Substitutions in an antibody Fv designed against ferrous iron transport protein A

The starting design was an antibody Fv that sat against strands and adjoining loops of bacterial ferrous iron transport protein A, using both variable domains.

Starting design: VH: QVQLVQSGAEVKKPGASVKVSCKAFGYTFTKYVIHWVRQAPGQGLEWVGWIHPNSGYTNYAQKFQGRVTMTRDTSISTAYMELSRLRSDDTAVYYCARLTATSPTSGIWGQGTMVTVSS VL: DIQMTQSPSSVSASVGDRVTIACRASESVDDDLNWYQQRPGKAPQLLIYAADKLQSGVPSRFSGSGSGTDFTLTINSLQPEDFATYYCQQLFTDLPTFGGGTKLEIK

Target: MASAQDLLNRHPSLNHLESRKVSSHVQRPDGEWVRHTLMLEGLDVPFVFRRQKPYRSLIGARVNLTYYRQTEEVAGIEFESMKVVRIKRA

Computed backbone of the complex, before any changes:
């Protein structure tokens, strides 16, 4: 499997967090995807990824994340979120 | 019958833009993501991005960030892909598609649109 | 991005042969993997979805297997219409990626 370091080497704009506790986990249908939104303890920005299936809640789990900042627009208002490209339980 | 029908072939000069359309038939357009995939002559399939027709949310491959714009018009069940600042290596067939790993009824591809970029 | 590596890049075979094509993902994609067949000059057609499920109308000589990172497409008793290029494609993330393709040629 590719490591987080391999991803960071290929994409210098990516960021990485280790062993961060999930404080909330919202899952919503989004077309053929399930949109997962995590809040991490001590951070006030959402971390977002999409999968084909819902997960058992990650609340309380620790995760390692590789991500980049993105901007979303809702009703003409821009919001910042973190696009997760790799997530693993710690 | 579920079908995706694309606009016709385009010939463009380097530096120009192209906008390809993809009209959906036979299903609820706003329920399924539309993917764009290209294939240069003799080469493999390369994912360009997708648009969610309901929200208008887009997701682009890193390679195309800043040059591609995907839009849709839900009133006519049509998705669009616009690629700007064209180069000769953008010459390819561009497909729209519904791609899924979970449903046999989603693996539907448009017929493709040849875009040729030459001086 | 999840890298999809297909092998071999091409294979020559005869009608009646059994052919296997491998696809390896750089990280787990669960069973969210598709196989496509593309004949020259045509759009790709879905062959296998969810790693091992046959699309409607696909002959039973085609089968898929695997989960996680290692996947195989098998064609038993090759027919003349099976000479085409085959692609795997992960849809585990919302940044889907394709394998490089395997061209199956008549020997």
């Amino acid at each position: 499997m590719a490591s987080a370091q391999d991803l960071l080497n290929r994409h210098p704009s990516l960021n990485h967090l280790e062993s961060r506790k999930v404080s909330s986990h919202v899952q919503r249908p989004d077309g053929e995807w399930v949109r997962h939104t995590l809040m991490l303890e001590g951070l006030d920005v959402p971390f977002v990824f999409r999968r084909q299936k819902p997960y058992r809640s990650l609340i309380g789990a620790r995760v390692n994340l590789t991500y980049y900042r993105q901007t979303e627009e809702v009703a003409g208002i821009e919001f910042e979120s973190m696009k997760v490209v790799r997530i693993k339980r710690a | 019958q579920v079908q995706l029908v694309q606009s016709g072939a385009e010939v463009k000069k380097p530096g120009a833009s192209v906008k390809v359309s993809c009209k959906a038939f036979g299903y609820t357009f706003t329920k399924y993501v539309i993917h764009w995939v290209r294939q240069a002559p003799g080469q493999g399939l390369e994912w360009v991005g997708w648009i969610h027709p309901n929200s208008g949310y887009t997701n682009y491959a890193q390679k195309f960030q800043g040059r591609v714009t995907m839009t849709r018009d839900t009133s006519i069940s049509t998705a669009y892909m616009e690629l700007s600042r064209l180069r000769s290596d953008d010459t390819a067939v561009y497909y729209c598609a519904r791609l899924t790993a979970t449903s046999p009824t989603s693996g539907i591809w448009g017929q493709g649109t040849m875009v040729t970029v030459s001086s | 991005d999840i890298q999809m590596t297909q092998s071999p890049s091409s294979v020559s075979a005869s009608v009646g042969d059994r052919v296997t094509i491998a696809c390896r993902a750089s990280e787990s994609v669960d069973d969210d993997l598709n196989w496509y067949q593309q004949r020259p000059g045509k759009a790709p057609q879905l062959l296998i979805y969810a790693a091992d499920k046959l699309q409607s109308g696909v002959p039973s000589r085609f089968s898929g297997s695997g989960s996680g990172t290692d996947f195989t497409l098998t064609i038993n008793s090759l027919q003349p219409e099976d000479f085409a290029t085959y692609y795997c494609q992960q849809l585990f993330t919302d940044l889907p990626t394709f394998g490089g393709g395997t061209k199956l040629e008549i020997k």

All structures and binding changes described here were predicted computationally, not observed in experiments. Binder residues carry the prefix H: (heavy) or L: (light), target residues carry none, and numbering is sequential along each chain.

Heavy-chain CDR-H1 and CDR-H2 met target Asp30, Gly31, Glu32 and Arg50, while CDR-H3 rested on Gln52. In the light chain, L:Asp31 and L:Asp32 formed salt bridges with Lys53, and CDR-L3 lay across Trp33, Arg50, Arg51 and Lys83. Each mutant was made from, and compared with, the best design so far, called the template.

1. L:Phe92 to Leu replaced a CDR-L3 ring that lay against target Arg51. The substitution was predicted to impair binding. The mutant could not be placed reliably on the target, so its contacts were unknown. A flat ring may suit the arginine's planar guanidinium group better than a branched aliphatic side chain does.

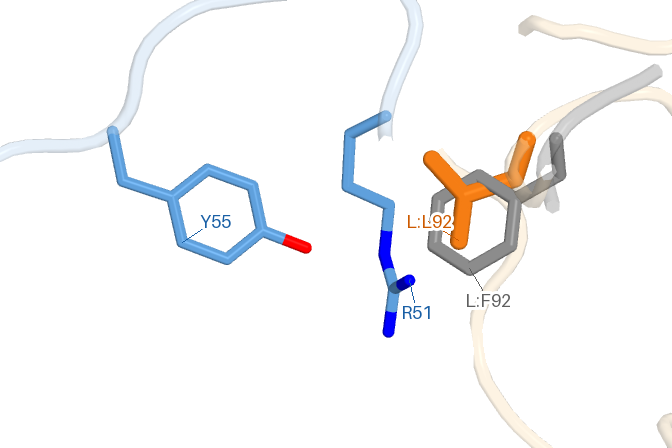
L:Phe92 to Leu beside Arg51 and Tyr55, with the old side chain gray, the new one orange and target residues blue. In every panel, a dashed line is a polar contact in that particular model; a bond that most other predictions lack is treated as absent in the text.

2. H:His52 to Asp changed a CDR-H2 residue that touched target Asp30 and Gly31, hydrogen bonding to the former and to the latter's backbone. Impaired binding was predicted, and no dependable pose emerged. A carboxylate here would probably repel Asp30 and could not donate a hydrogen bond to it.

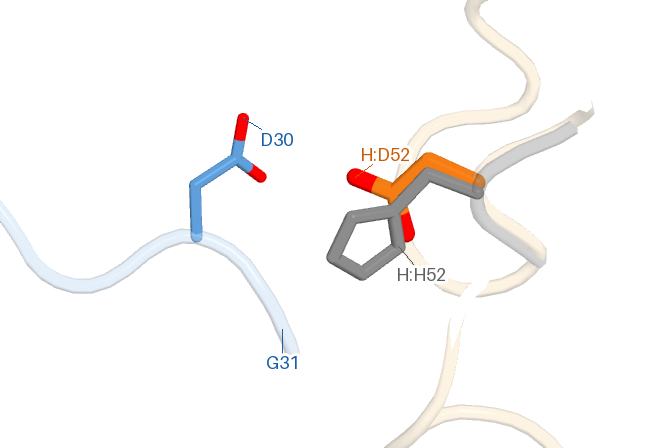
H:His52 to Asp, laid onto the template's pose, near target Asp30 and Gly31.

3. H:Trp50 to Tyr reduced a CDR-H2 ring that rested on target Arg50. Predicted binding was essentially unchanged, and the template was kept. The tyrosine contacted Trp33 instead, while Arg50 gained a hydrogen bond from its new partner H:Tyr57 and lost its salt bridge with L:Asp94. These shifts may have offset one another.

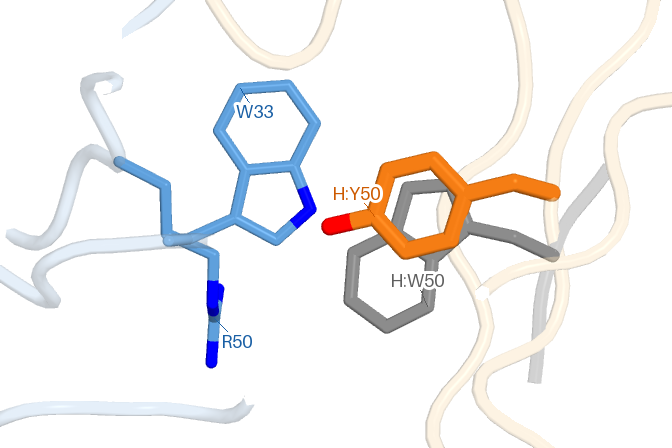
H:Trp50 to Tyr with target Trp33 and Arg50.

4. H:Trp50 to Gln exchanged the same ring on Arg50 for a flexible amide. This left predicted binding about level and was not retained. The glutamine made no lasting target contact, but H:Tyr57 hydrogen bonded to Arg50. Gln52 traded its hydrogen bond with the L:Leu91 backbone for bonds with H:Thr100 and the H:Ala101 backbone. The ring thus seemed dispensable, perhaps because other residues compensated.

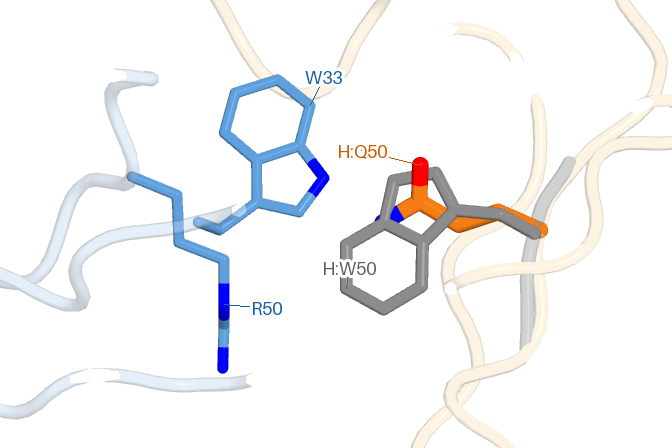
H:Trp50 to Gln with target Trp33 and Arg50.

5. L:Glu27 to Arg reversed the charge of a CDR-L1 residue that only grazed target Arg86. The model predicted impaired binding and gave no trustworthy arrangement of the complex. Repulsion from Arg86 was a plausible cause, since charges interact even without close packing.

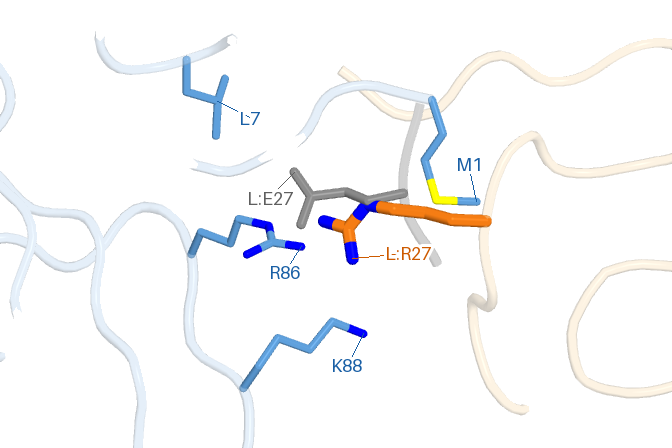
L:Glu27 to Arg with target Met1, Leu7, Arg86 and Lys88.

6. H:Val33 to Tyr enlarged a CDR-H1 side chain that leaned on target Glu32. It was predicted to improve binding greatly, and the mutant became the template. The tyrosine hydrogen bonded to Asp30 and Arg50, made a backbone hydrogen bond to Glu32, and lay against Glu32 and Trp33. Elsewhere, H:Gln62 reached His11 and L:Asp30 hydrogen bonded to Tyr55, while H:His52 lost its packing against Gly31. The gain probably came from a ring long enough to span this patch, tipped with a hydroxyl that can both donate and accept hydrogen bonds.

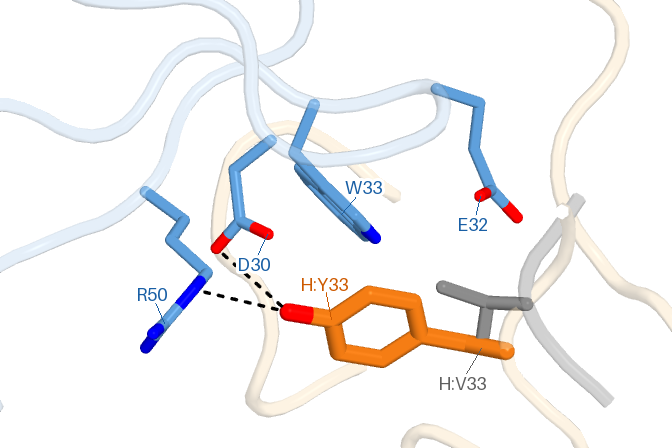
H:Val33 to Tyr among target Asp30, Glu32, Trp33 and Arg50.

7. L:Asp94 to Met altered a CDR-L3 residue that touched target Trp33 and Arg50 and formed salt bridges with Arg50 and Lys83. Binding was predicted to be impaired. Methionine preserved the packing but not the salt bridges. The L:Glu27 salt bridge with Arg86 also disappeared, as did contacts of H:Trp50 with Arg50 and L:Leu95 with Lys83, although the H:Ala101 backbone gained a hydrogen bond to Gln52. Hydrophobic bulk apparently could not replace negative charge at this basic patch.

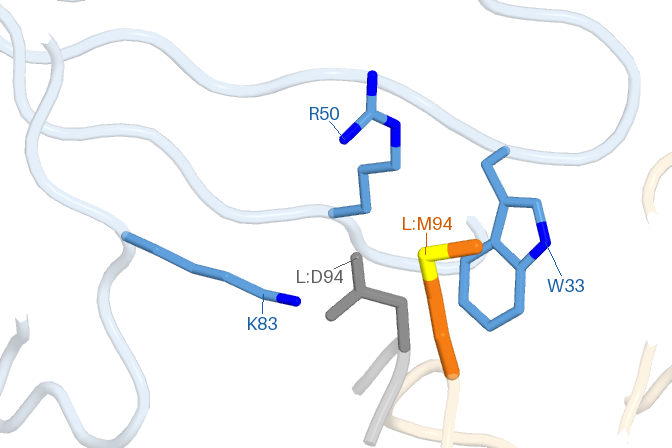
L:Asp94 to Met with target Trp33, Arg50 and Lys83.

8. H:Ala101 to Ser added a hydroxyl to a CDR-H3 residue that had no persistent target contact in the template. Improved binding was predicted, and the substitution was carried forward. The serine nestled against Gln52 and hydrogen bonded to it through backbone and side chain. H:Thr100 also bonded to Gln52 and H:Arg98 formed a salt bridge with Glu32, whereas L:Leu95 left Lys83 and Val85. Fuller hydrogen bonding around Gln52 likely explained the benefit.

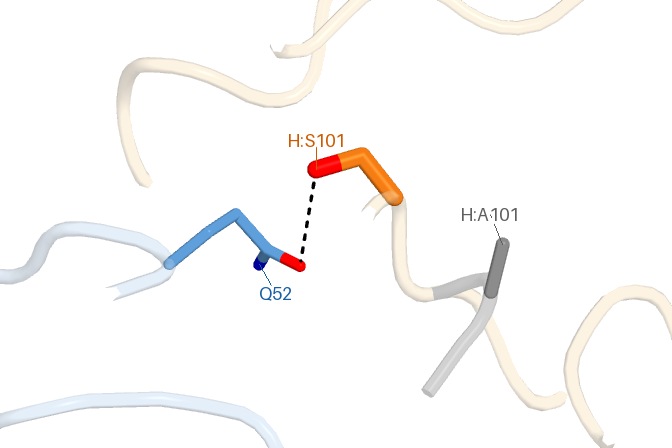
H:Ala101 to Ser beside target Gln52.

9. L:Phe92 to Tyr put a hydroxyl on the ring lying against target Arg51. No appreciable change in binding was predicted, so the template stood. The tyrosine kept the Arg51 contact and reached Tyr55, and L:Leu95 regained Val85. Together with the leucine mutant, this suggested that the ring mattered and the hydroxyl added little.

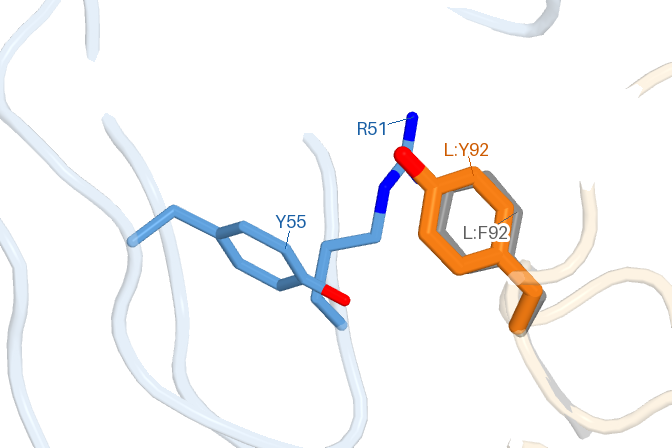
L:Phe92 to Tyr with target Arg51 and Tyr55.

10. H:His52 to Asn placed a neutral amide where the histidine hydrogen bonded to target Asp30. This was predicted to improve binding, making the mutant the new template. Asparagine kept the bond, H:Tyr33 gained packing against Glu32 and Arg50, and the H:Arg98 salt bridge with Glu32 was lost. The smaller side chain may have let H:Tyr33 settle while still offering Asp30 a donor, which aspartate could not.

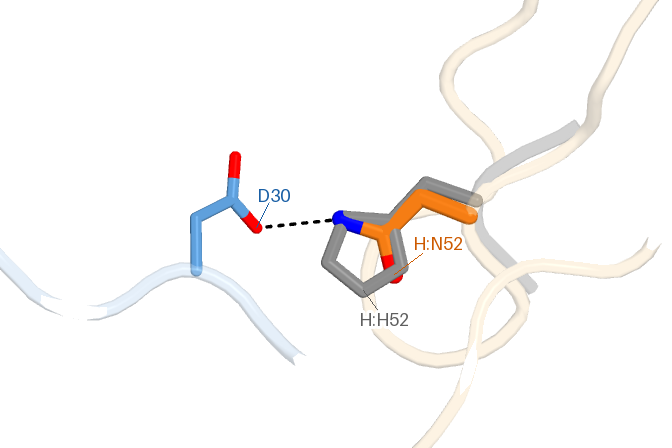
H:His52 to Asn beside target Asp30.

11. H:Lys31 to Thr shortened and neutralized a CDR-H1 residue at the fringe of target Gly31 and Glu32. Predicted binding stayed much the same, and lysine was kept. Threonine was equally peripheral, which probably explained the indifference.

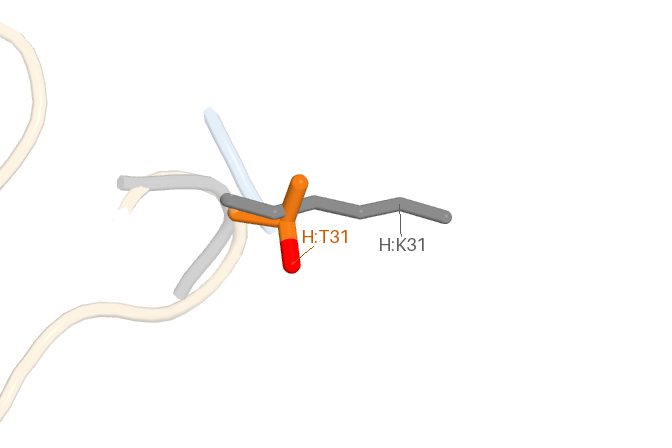
H:Lys31 to Thr, with no target residue close enough to be drawn.

12. H:Asn59 to Asp introduced a charge at a CDR-H2 position hydrogen bonded to target Tyr68. The predicted effect on binding was neutral, and the substitution was not adopted. Aspartate retained that bond and added a salt bridge with Lys83. The contacts did not explain why this brought no benefit.

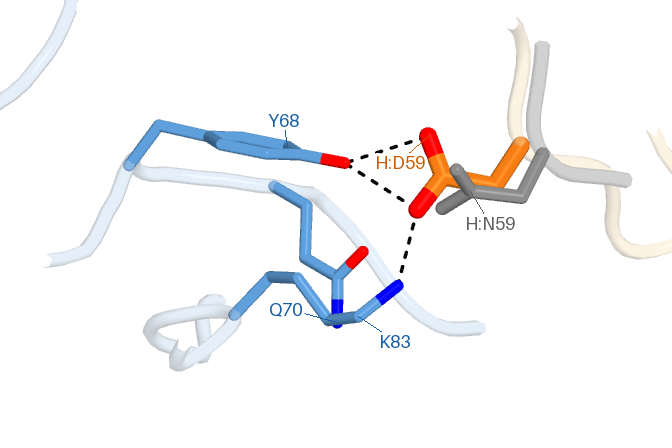
H:Asn59 to Asp with target Tyr68, Gln70 and Lys83.

13. H:Tyr33 to Leu replaced the residue that contacted target Trp33 and both touched and hydrogen bonded to Asp30, Glu32 and Arg50. It was predicted to impair binding severely, and the mutant's position on the target was uncertain. Like the original valine, leucine lacks the ring and hydroxyl, so hydrophobicity alone appeared insufficient here.

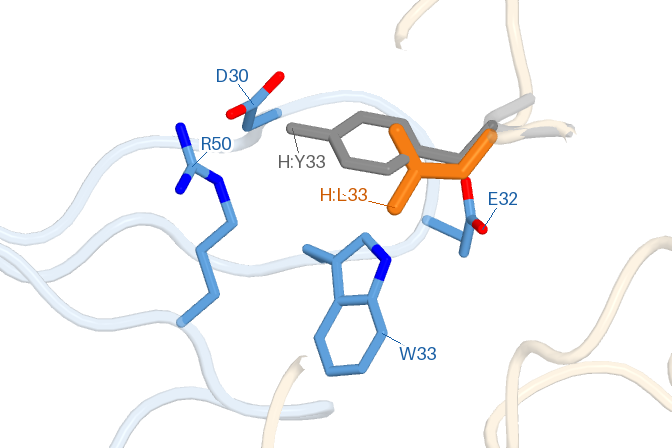
H:Tyr33 to Leu, laid onto the template's pose, among target Asp30, Glu32, Trp33 and Arg50.

14. L:Asp30 to Trp put an indole in place of a CDR-L1 carboxylate that touched and hydrogen bonded to target Tyr55. A large impairment of binding was predicted. Tryptophan still lay against Tyr55 but made no hydrogen bond. H:Thr102 gained contact with Lys53, and H:Tyr33 lost its packing against Glu32. The missing bond, the added bulk and the loss of negative charge near Lys53 may all have contributed.

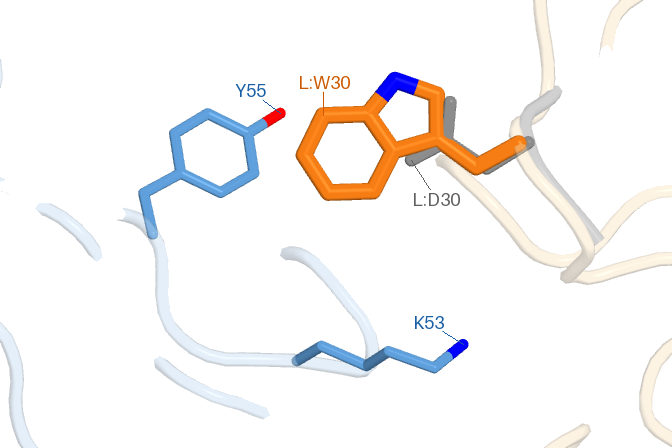
L:Asp30 to Trp with target Lys53 and Tyr55.

15. H:Tyr57 to Trp enlarged a CDR-H2 residue that rested on target Glu72 and Glu73 and hydrogen bonded to their backbone. Binding was predicted to be about the same, and the template remained. Tryptophan lay against Gln70 and Glu72 without those bonds, and contacts of H:Tyr32 with Glu32 and H:Gln62 with His11 lapsed. The broader ring may have made up for these losses.

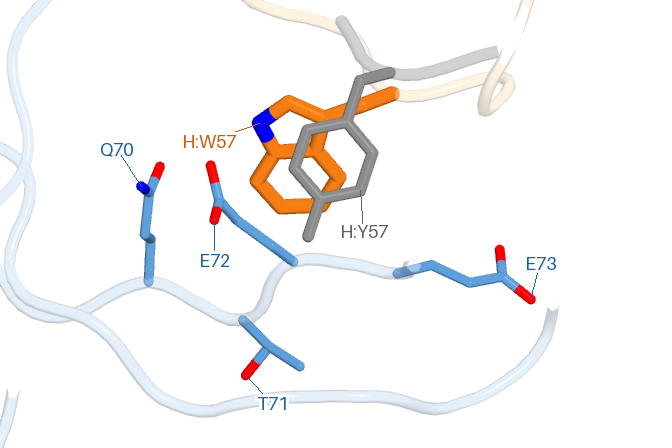
H:Tyr57 to Trp along target Gln70, Thr71, Glu72 and Glu73.

The best design overall was mutant 10, which combined H:Val33 to Tyr, H:Ala101 to Ser and H:His52 to Asn. Together they were predicted to improve binding greatly over the start, and the interface was modelled with confidence.

Final design: VH: QVQLVQSGAEVKKPGASVKVSCKAFGYTFTKYYIHWVRQAPGQGLEWVGWINPNSGYTNYAQKFQGRVTMTRDTSISTAYMELSRLRSDDTAVYYCARLTSTSPTSGIWGQGTMVTVSS VL: DIQMTQSPSSVSASVGDRVTIACRASESVDDDLNWYQQRPGKAPQLLIYAADKLQSGVPSRFSGSGSGTDFTLTINSLQPEDFATYYCQQLFTDLPTFGGGTKLEIK

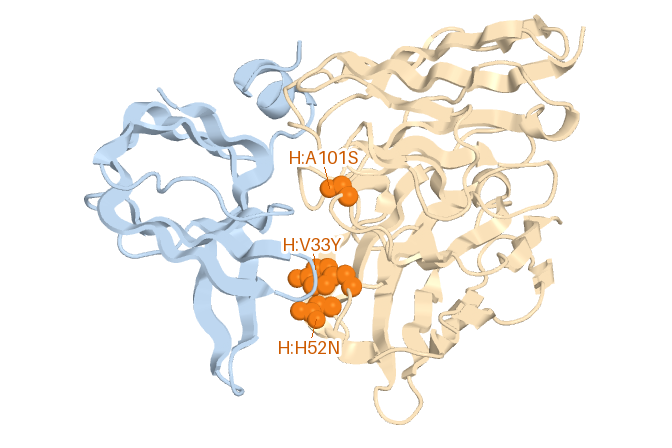
The whole final complex, with the target pale blue, the binder pale orange and side chains that differ from the start as orange spheres.

Against this target, the predictions most strongly favored tyrosine at H:33, linking Asp30 and Arg50 while covering Glu32 and Trp33. They also favored a compact neutral donor at H:52 facing Asp30, and a small hydroxyl side chain at H:101 facing Gln52. In the light chain they preferred an aromatic ring at L:92 against Arg51, with acidic residues at L:94 for Arg50 and Lys83, L:27 for Arg86 and L:30 for Tyr55. H:31, H:50, H:57 and H:59 tolerated the substitutions tried, without gain. The predictions argued against aliphatic residues at H:33 or L:92, like charges beside target Asp30 or Arg86, and exchanging the aspartates at L:30 or L:94 for hydrophobic bulk.